Student: The target is a cyclophilin-like domain-containing protein from Pseudomonadota.

Target sequence: MTDAYRQRLQLASLLVGVLMAGGTGASEKSTPVSTKASASVAGTLPSQQTTQRIWITVGQRRFAITVADTAAGKAFAARLPMRLEMAELNGNEKHVDLAAPLPADASRPGTIRSGDLMLYGTKTIVLFYETFDSPYSYTRLGRVDDPVGLDRALGRRDVHVEFSDE

Starting minibinder sequence: QEPELPKYFLARIKKRLKELRAKNENATFADVELTEEDVAEFRDHALDVYGVTMTDEETVEYIYELLALQ

In silico complex, binder last:
């Protein structure tokens, strides 16, 4: 009987040298408040502050996502467009692993909201379509602006999702 | 309380097993190799959610024990 136990121990010992950190809190903290021209209070418009929008397309449905002001959100948006086969999990989320990591800075949201787009670990994109409490830590990537109908569009099976910057 | 496999971790390992079985239909979880990222992910999860600290060697051993229960 070949025993995976020996292989497991060897695996834990062998990979040295290369960066092992799961995510880096990246020095890419959200910038302080933009002070450029606000028209409502001090004439400052938020456009310079990163109201970046991306889109998902699922079948005939299209949803706008506001990208999070995080290093991961910006890096994710910079890689678009992407066509991803997302796997169903638990009747509340779709997920897929990216080929290359994003700069993770995970924290525990406590409550997940329908429309949240999150990063688990450094590579797992998660699109949530239900609201529920979660013990997991995520890095925020963005949020679907209006998640009404998102659950119906995504369905309860694996689904093809196109992410685009236009 | 003892750490359980994270849902995304298990889903990933199951996908790798499915792909491995396309080439060797008798493959089991014991045949699926773990990466350094997999080990780190579970170790971090165990600490973050369950408050359990493990070495890399303990982490690998525990992962395969949990997979064997699937």
């Amino acid at each position: 009987m070949t025993d995976a136990y020996r292989q497991r121990l060897q695996l834990a010992s062998l990979l040295v040298g290369v960066l092992m950190a799961g995510g880096t809190g990246a020095s890419e903290k959200s910038t302080p408040v933009s002070t450029k021209a606000s028209a409502s209070v001090a004439g400052t418009l938020p456009s310079q502050q990163t109201t970046q929008r991306i889109w998902i397309t699922v079948g005939q449905r299209r949803f706008a996502i506001t990208v999070a002001d995080t290093a991961a959100g910006k890096a994710f948006a910079a890689r678009l467009p992407m066509r991803l086969e997302m796997a169903e999990l638990n009747g509340n989320e779709k997920h897929v692993d990216l080929a290359a990591p994003l700069p993770a800075d995970a924290s525990r949201p406590g409550t997940i909201r329908s429309g949240d787009l999150m990063l688990y670990g450094t590579k797992t994109i998660v699109l949530f379509y239900e609201t529920f409490d979660s013990p997991y830590s995520y890095t925020r990537l963005g949020r679907v602006d209006d998640p009404v109908g998102l659950d119906r569009a995504l369905g309860r099976r694996d689904v093809h999702v196109e992410f685009s910057d236009e | 309380q003892e750490p359980e496999l994270p849902k995304y971790f298990l889903a990933r390992i199951k996908k790798r097993l499915k792909e491995l079985r396309a080439k060797n239909e008798n493959a089991t979880f014991a045949d699926v190799e773990l990466t350094e990222e997999d080990v780190a992910e579970f170790r971090d999860h165990a600490l973050d959610v369950y408050g359990v600290t493990m070495t890399d060697e303990e982490t690998v051993e525990y992962i395969y024990e949990l997979l064997a229960l699937q």

Tutor: All the structures and binding effects described here are computed predictions, not laboratory measurements.

Student: What does F9L/V49M do to the starting binder?

Tutor: The pair is predicted to be harmful, so the starting design stays. Binder Phe9, in helix 1, has no stable target contact, and Val49, in helix 2, only grazes target Arg108. The variant cannot be placed reliably on the target, and neither replacement can be blamed individually.

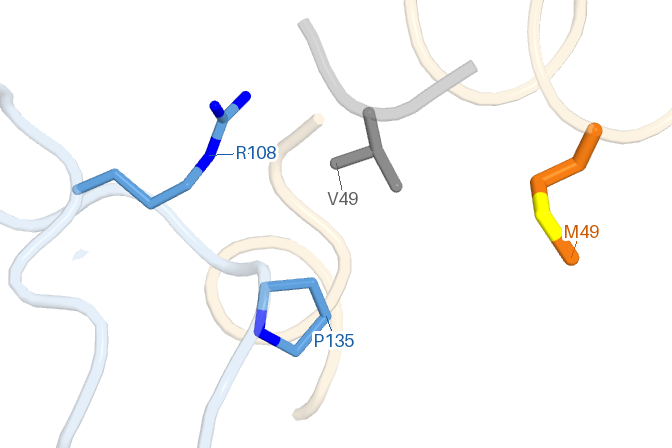
V49M overlaid on the earlier pose, with the old side chain gray, the new one orange, and target Arg108 and Pro135 blue. In every panel, a dashed line is a polar contact in that particular model; the text goes by what most predictions agree on, which may be fewer bonds.

Student: What about H45W/Y64W?

Tutor: Predicted affinity rises, making this the best design so far. In helix 2, binder His45 only brushes target Tyr120 and Tyr136, whereas the larger Trp45 rests against Tyr136 in a shifted pose. In helix 3, binder Tyr64 lies against target Arg8, but Trp64 has no lasting partner. The added aromatic packing may help, though this variant cannot separate the two replacements.

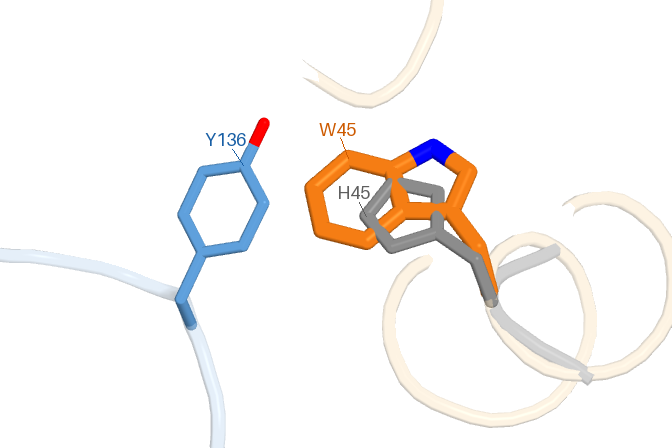
H45W beside target Tyr136, with the old binder overlaid on the new pose.

Student: And reversing just one of them, with W64Y?

Tutor: Predicted affinity falls sharply, so Trp64 stays. With tyrosine restored, the binder has no dependable pose. The tryptophan therefore matters in this design despite lacking a stable target contact, and the contacts do not say why.

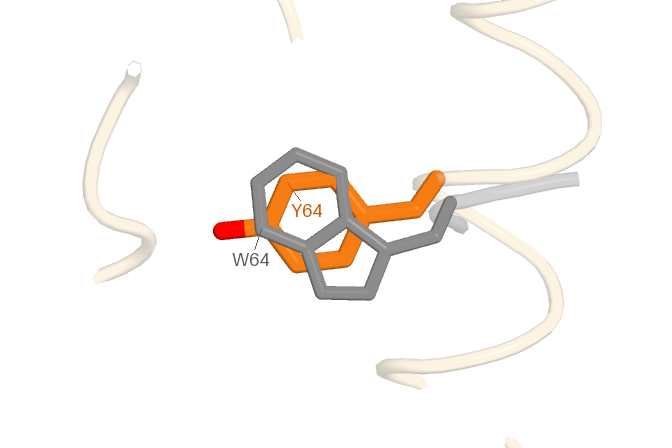
W64Y, with the variant overlaid on the earlier pose.

Student: How does Y8M fare?

Tutor: It is predicted to be very harmful and is dropped. Binder Tyr8, in helix 1, nestles among target Leu89, Glu93, His95, Tyr120, Val126, Tyr136 and Tyr138, and hydrogen-bonds to Glu93 and Tyr138. With methionine, no reliable pose emerges. A flexible side chain with neither ring nor hydroxyl probably cannot satisfy this partly aromatic, partly polar pocket.

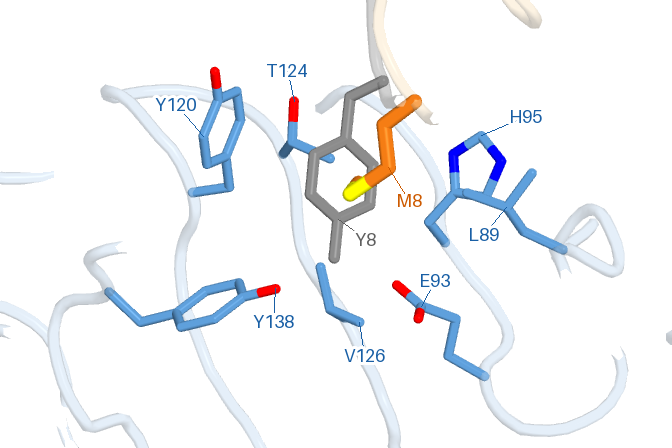
Y8M overlaid on the earlier pose, among target residues including Glu93, His95, Tyr120 and Tyr138.

Student: What happens with R12A?

Tutor: Predicted affinity decreases steeply, and Arg12 is retained. This binder residue reaches from helix 1 to form a salt bridge with Asp97 on a target strand. Alanine has neither the length nor the positive charge, which may be why the variant's placement becomes uncertain.

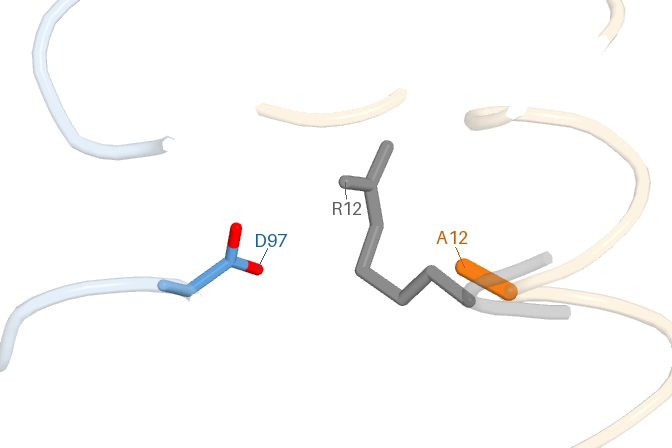
R12A overlaid on the earlier pose, near target Asp97.

Student: And its neighbor, with A11G?

Tutor: This is also predicted to be very harmful, so Ala11 stays. The binder's alanine makes only glancing contact with target Leu89 and His95, yet the glycine variant has no convincing pose. Glycine favors a flexible backbone, so it may destabilize the helix that presents binder Tyr8 and Arg12.

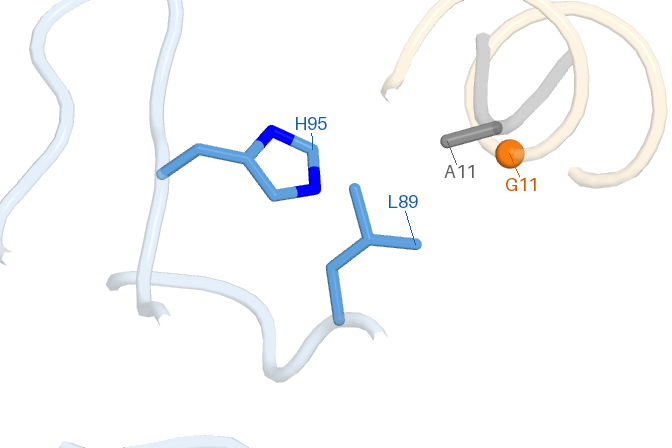
A11G overlaid on the earlier pose, near target Leu89 and His95.

Student: What does V49M do by itself?

Tutor: Predicted affinity increases, and Met49 is carried forward. Binder Val49 sits against target Val16 in this design, while the longer methionine meets Pro135, a plausible nonpolar partner in a target loop. Binder Tyr8 also gains contact with target Thr124, and binder Tyr62 with target Tyr5, although binder Glu41 loses a hydrogen bond to target Tyr120.

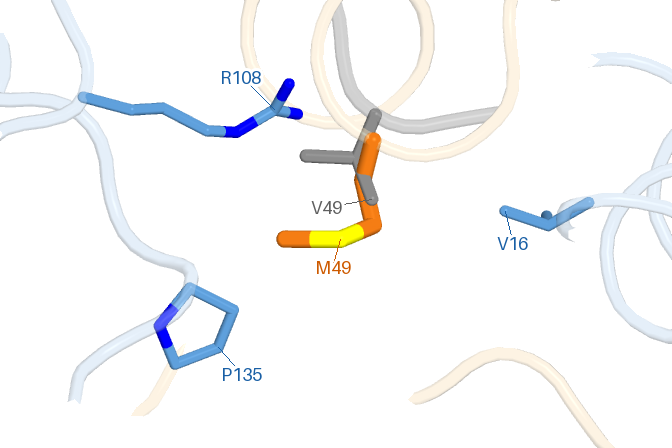
V49M with target Val16, Arg108 and Pro135.

Student: With Met49 in place, what does W64Y do?

Tutor: Predicted affinity again falls sharply, so Trp64 remains. Neither ring contacts the target consistently. Elsewhere, binder Lys7 trades its backbone hydrogen bond with target Tyr136 for a hydrogen bond to Tyr138, binder Tyr8 leaves Tyr136, and binder Pro3 leaves target Gln10. The harm may thus be indirect.

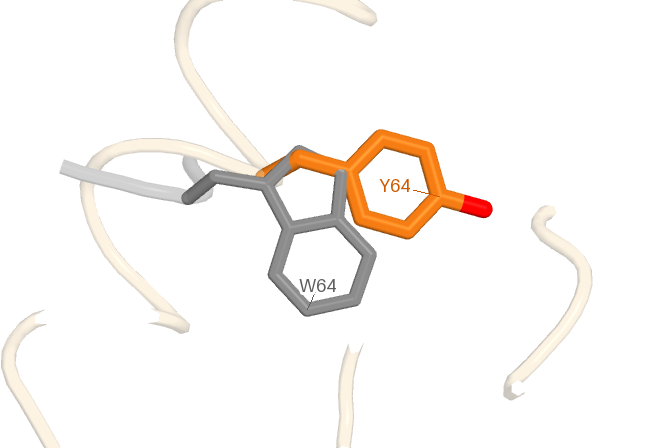
W64Y in close-up, with no target residue near enough to draw.

Student: What about E37D/W64Y?

Tutor: This pair is predicted to be helpful and becomes the best design so far. Binder Asp37, in helix 2, keeps the salt bridge that Glu37 makes with target Lys123, while binder position 64 still has no stable partner. Only E37D distinguishes this from the previous variant, so it earns the credit here. Perhaps the shorter acid holds the same bridge with less flexibility.

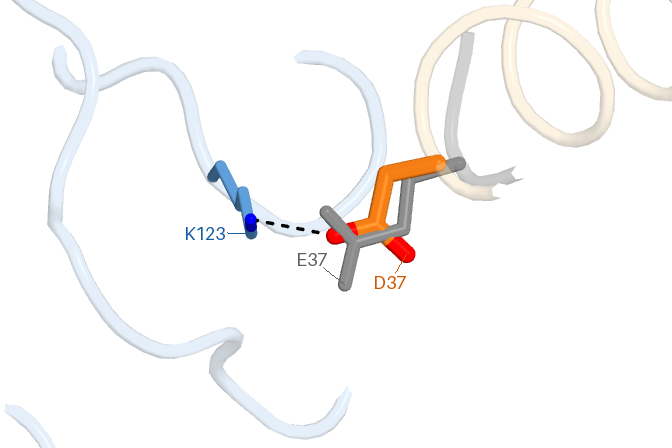
E37D beside target Lys123.

Student: How does E41D/V52S turn out?

Tutor: Predicted affinity decreases greatly, and both replacements are discarded. Binder Glu41, in helix 2, leans on target Tyr120, and Val52, in a binder loop, on target Arg8 and Leu9. The variant has no trustworthy pose. Shortening the first side chain or making the second small and polar could remove useful packing, but their effects are not separated.

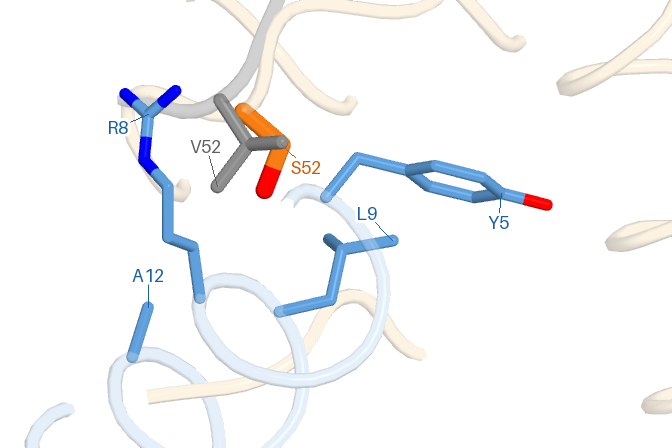
V52S overlaid on the earlier pose, near target Tyr5, Arg8, Leu9 and Ala12.

Student: And A11Q/E41Y/V52D?

Tutor: The combination is predicted to be very harmful and is not kept. The binder adopts a different pose, with Gln11 skimming target Leu89 and Asn90 where Ala11 skims His95. Binder Tyr41 loses the contact with target Tyr120, and binder Asp52 those with target Arg8 and Leu9. A charge may suit that leucine poorly, though any of the replacements could be responsible.

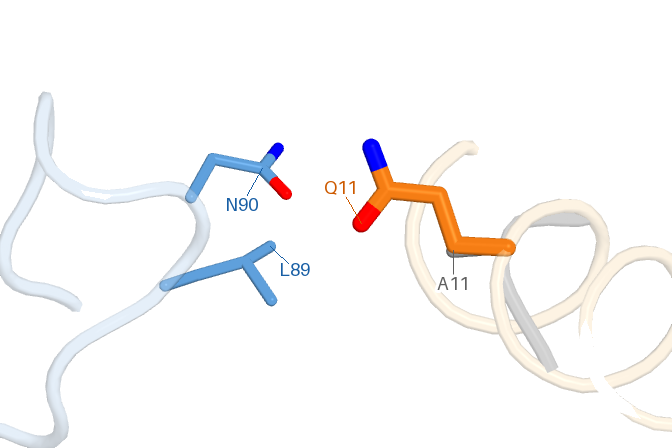
A11Q near target Leu89 and Asn90, with the old binder overlaid on the new pose.

Student: What is the effect of T59A?

Tutor: Predicted affinity falls a long way, so the best design so far is unchanged. Neither side chain at this helix 3 position holds onto the target, but the pose moves. Binder Lys7 loses its backbone hydrogen bond to target Tyr136, and binder Tyr8 its packing there. New contacts from Lys7 to target Tyr138 and from binder Leu66 to target Gln7 apparently do not compensate.

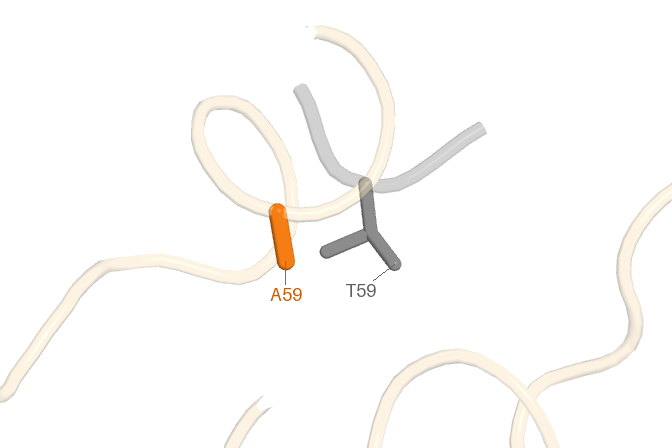
T59A in close-up, with no target residue near enough to draw.

Student: What about I13M/W45H/T59A?

Tutor: Predicted affinity rises, and all three are carried forward. The pose shifts, and binder His45 hydrogen-bonds to target Tyr120, which Trp45 by now simply rests against. Binder positions 13 and 59 have no stable target contact before or after. Since T59A alone is predicted to be harmful, I13M, W45H or both must offset it. Pairing histidine's polar ring with the tyrosine is one plausible reason.

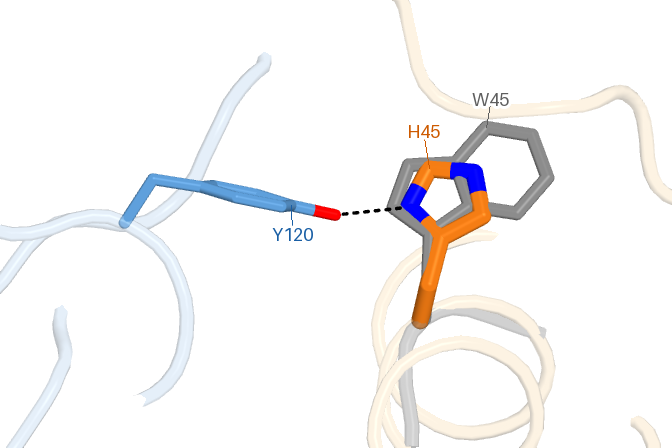
W45H beside target Tyr120, with the old binder overlaid on the new pose.

Student: How does Y8F/V60L compare?

Tutor: It is predicted to be very harmful and is set aside, with no reliable placement on the target. Phenylalanine keeps the ring of binder Tyr8 but lacks the hydroxyl for bonding to target Glu93 and Tyr138. That is a likely cause, although binder Val60, in helix 3, touches target Leu9, and a larger leucine might fit poorly there.

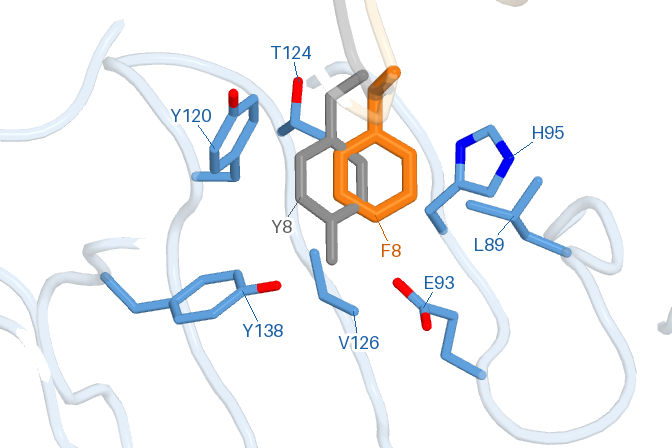
Y8F among target residues including Glu93, His95, Tyr120 and Tyr138.

Student: What does E61M do?

Tutor: Predicted affinity decreases, so the variant is not kept. Binder Glu61, in helix 3, hardly reaches target Tyr5, whereas Met61 lies against both Tyr5 and Leu9. However, the pose shifts: binder Lys7 again exchanges its backbone bond to target Tyr136 for a bond to Tyr138, and binder Tyr8 loses Tyr136. The local gain may come at the expense of the central pocket.

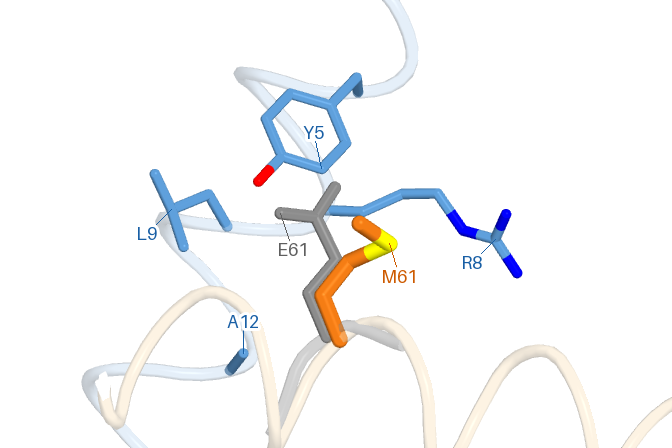
E61M near target Tyr5, Arg8, Leu9 and Ala12, with the old binder overlaid on the new pose.

Student: And F9L/E61M?

Tutor: Predicted affinity increases, giving a new best design so far. Binder Met61 settles against target Tyr5 in a shifted pose, this time with the contacts to target Tyr136 intact. F9L is the only difference from the previous variant, although neither Phe9 nor Leu9 of the binder has a steady target partner. It may adjust how the helices sit together, in a way that depends on context, given the predicted harm of F9L/V49M earlier.

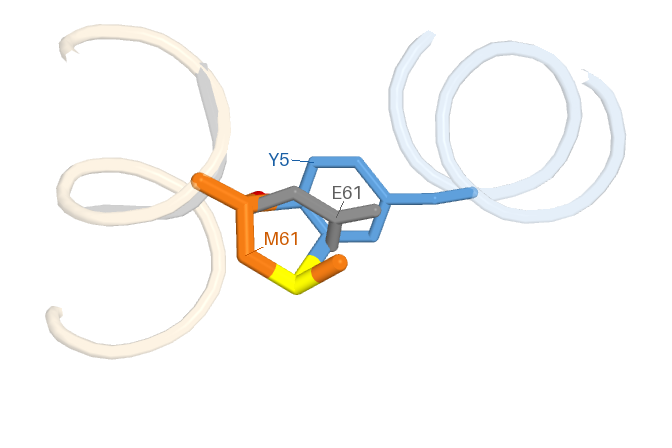
E61M beside target Tyr5, with the old binder overlaid on the new pose.

Student: What happens with D48L/M49S?

Tutor: Predicted affinity falls steeply, and neither replacement stays. Binder Asp48, in helix 2, forms a salt bridge with target Arg108 and a hydrogen bond with Ser137. Leucine loses both, keeping the backbone bond to Arg108 and merely touching Ser137. Binder Ser49 bonds to the backbone of target Pro135 but gives up methionine's packing against Pro135 and Tyr136. The pose shifts, bringing binder Val60 against target Tyr5. These target loops seem to prefer an acid followed by a nonpolar side chain.

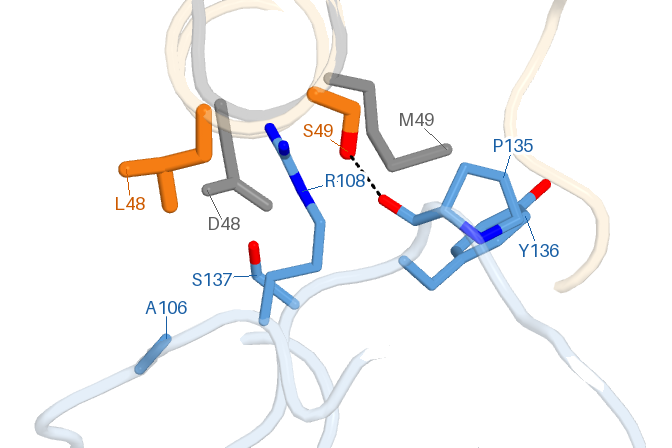
D48L/M49S near target Arg108, Pro135, Tyr136 and Ser137, with the old binder overlaid on the new pose.

Student: How about L47R?

Tutor: It is predicted to be harmful, so Leu47 stays. Neither residue at this helix 2 position engages the target steadily, but the pose moves and binder Asp48 loses its salt bridge to target Arg108 and hydrogen bond to Ser137. The new positive charge may compete for the neighboring acid or repel Arg108.

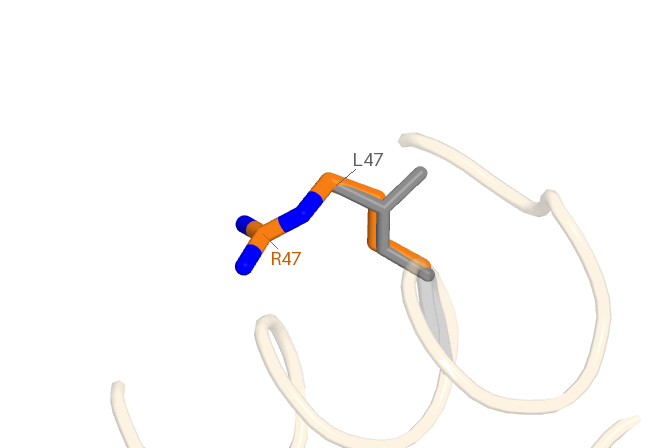
L47R, with the old binder overlaid on the new pose.

Student: What does E2R/E65L do?

Tutor: It is predicted to be harmless, with about the same result as the best design so far, and is not adopted. The pose shifts, but binder position 2, in a loop, and position 65, in helix 3, lack stable target contacts either way, which may explain the tolerance.

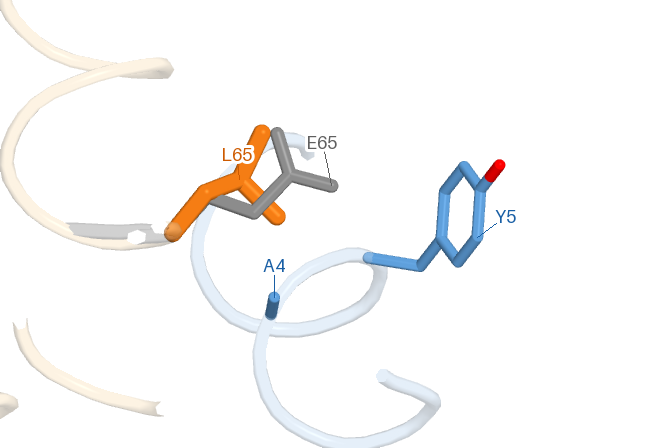
E65L near target Ala4 and Tyr5, with the old binder overlaid on the new pose.

Student: Which design is best overall?

Tutor: The one carrying F9L/I13M/E37D/V49M/T59A/E61M, with binder His45 and Tyr64 back as they began. Its predicted affinity is far above that of the start, and its interface is modelled with confidence.

Its sequence is: QEPELPKYLLARMKKRLKELRAKNENATFADVELTEDDVAEFRDHALDMYGVTMTDEEAVMYIYELLALQ

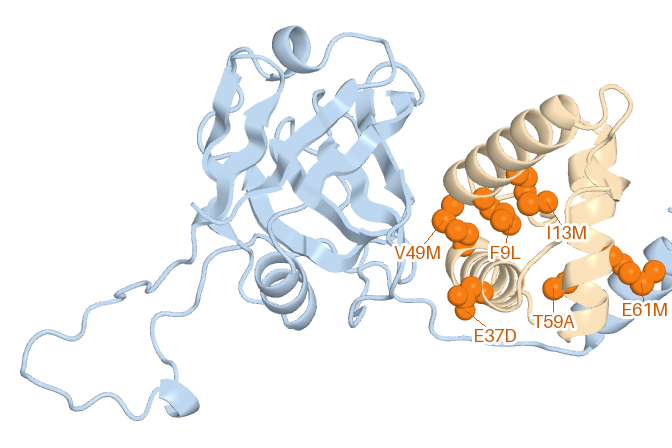
The whole complex, with the target pale blue, the binder pale orange and side chains that differ from the start as orange spheres.

Student: So what does this target want from a binder?

Tutor: On binder helix 1, the predictions favor a tyrosine at position 8, filling the pocket and bonding to target Glu93 and Tyr138. Beside it they favor positive side chains, Lys7 and Arg12, for target Glu93 and Asp97.

On helix 2, they favor short acids at 37 and 48 for target Lys123 and Arg108, binder Glu41 and His45 against target Tyr120, and methionine at 49 against target Pro135 and Tyr136. Methionine at binder position 61 suits target Tyr5, but is favored only alongside F9L.

The predictions argue against glycine at binder position 11, arginine at 47, and variants that strip away the pocket hydrogen bonds, the salt bridges or the packing at 41 and 52. They also disfavor poses that pull binder Lys7 and Tyr8 off target Tyr136. Residues with no steady target contact can still reverse a predicted outcome, so each replacement needs judging in the design that carries it.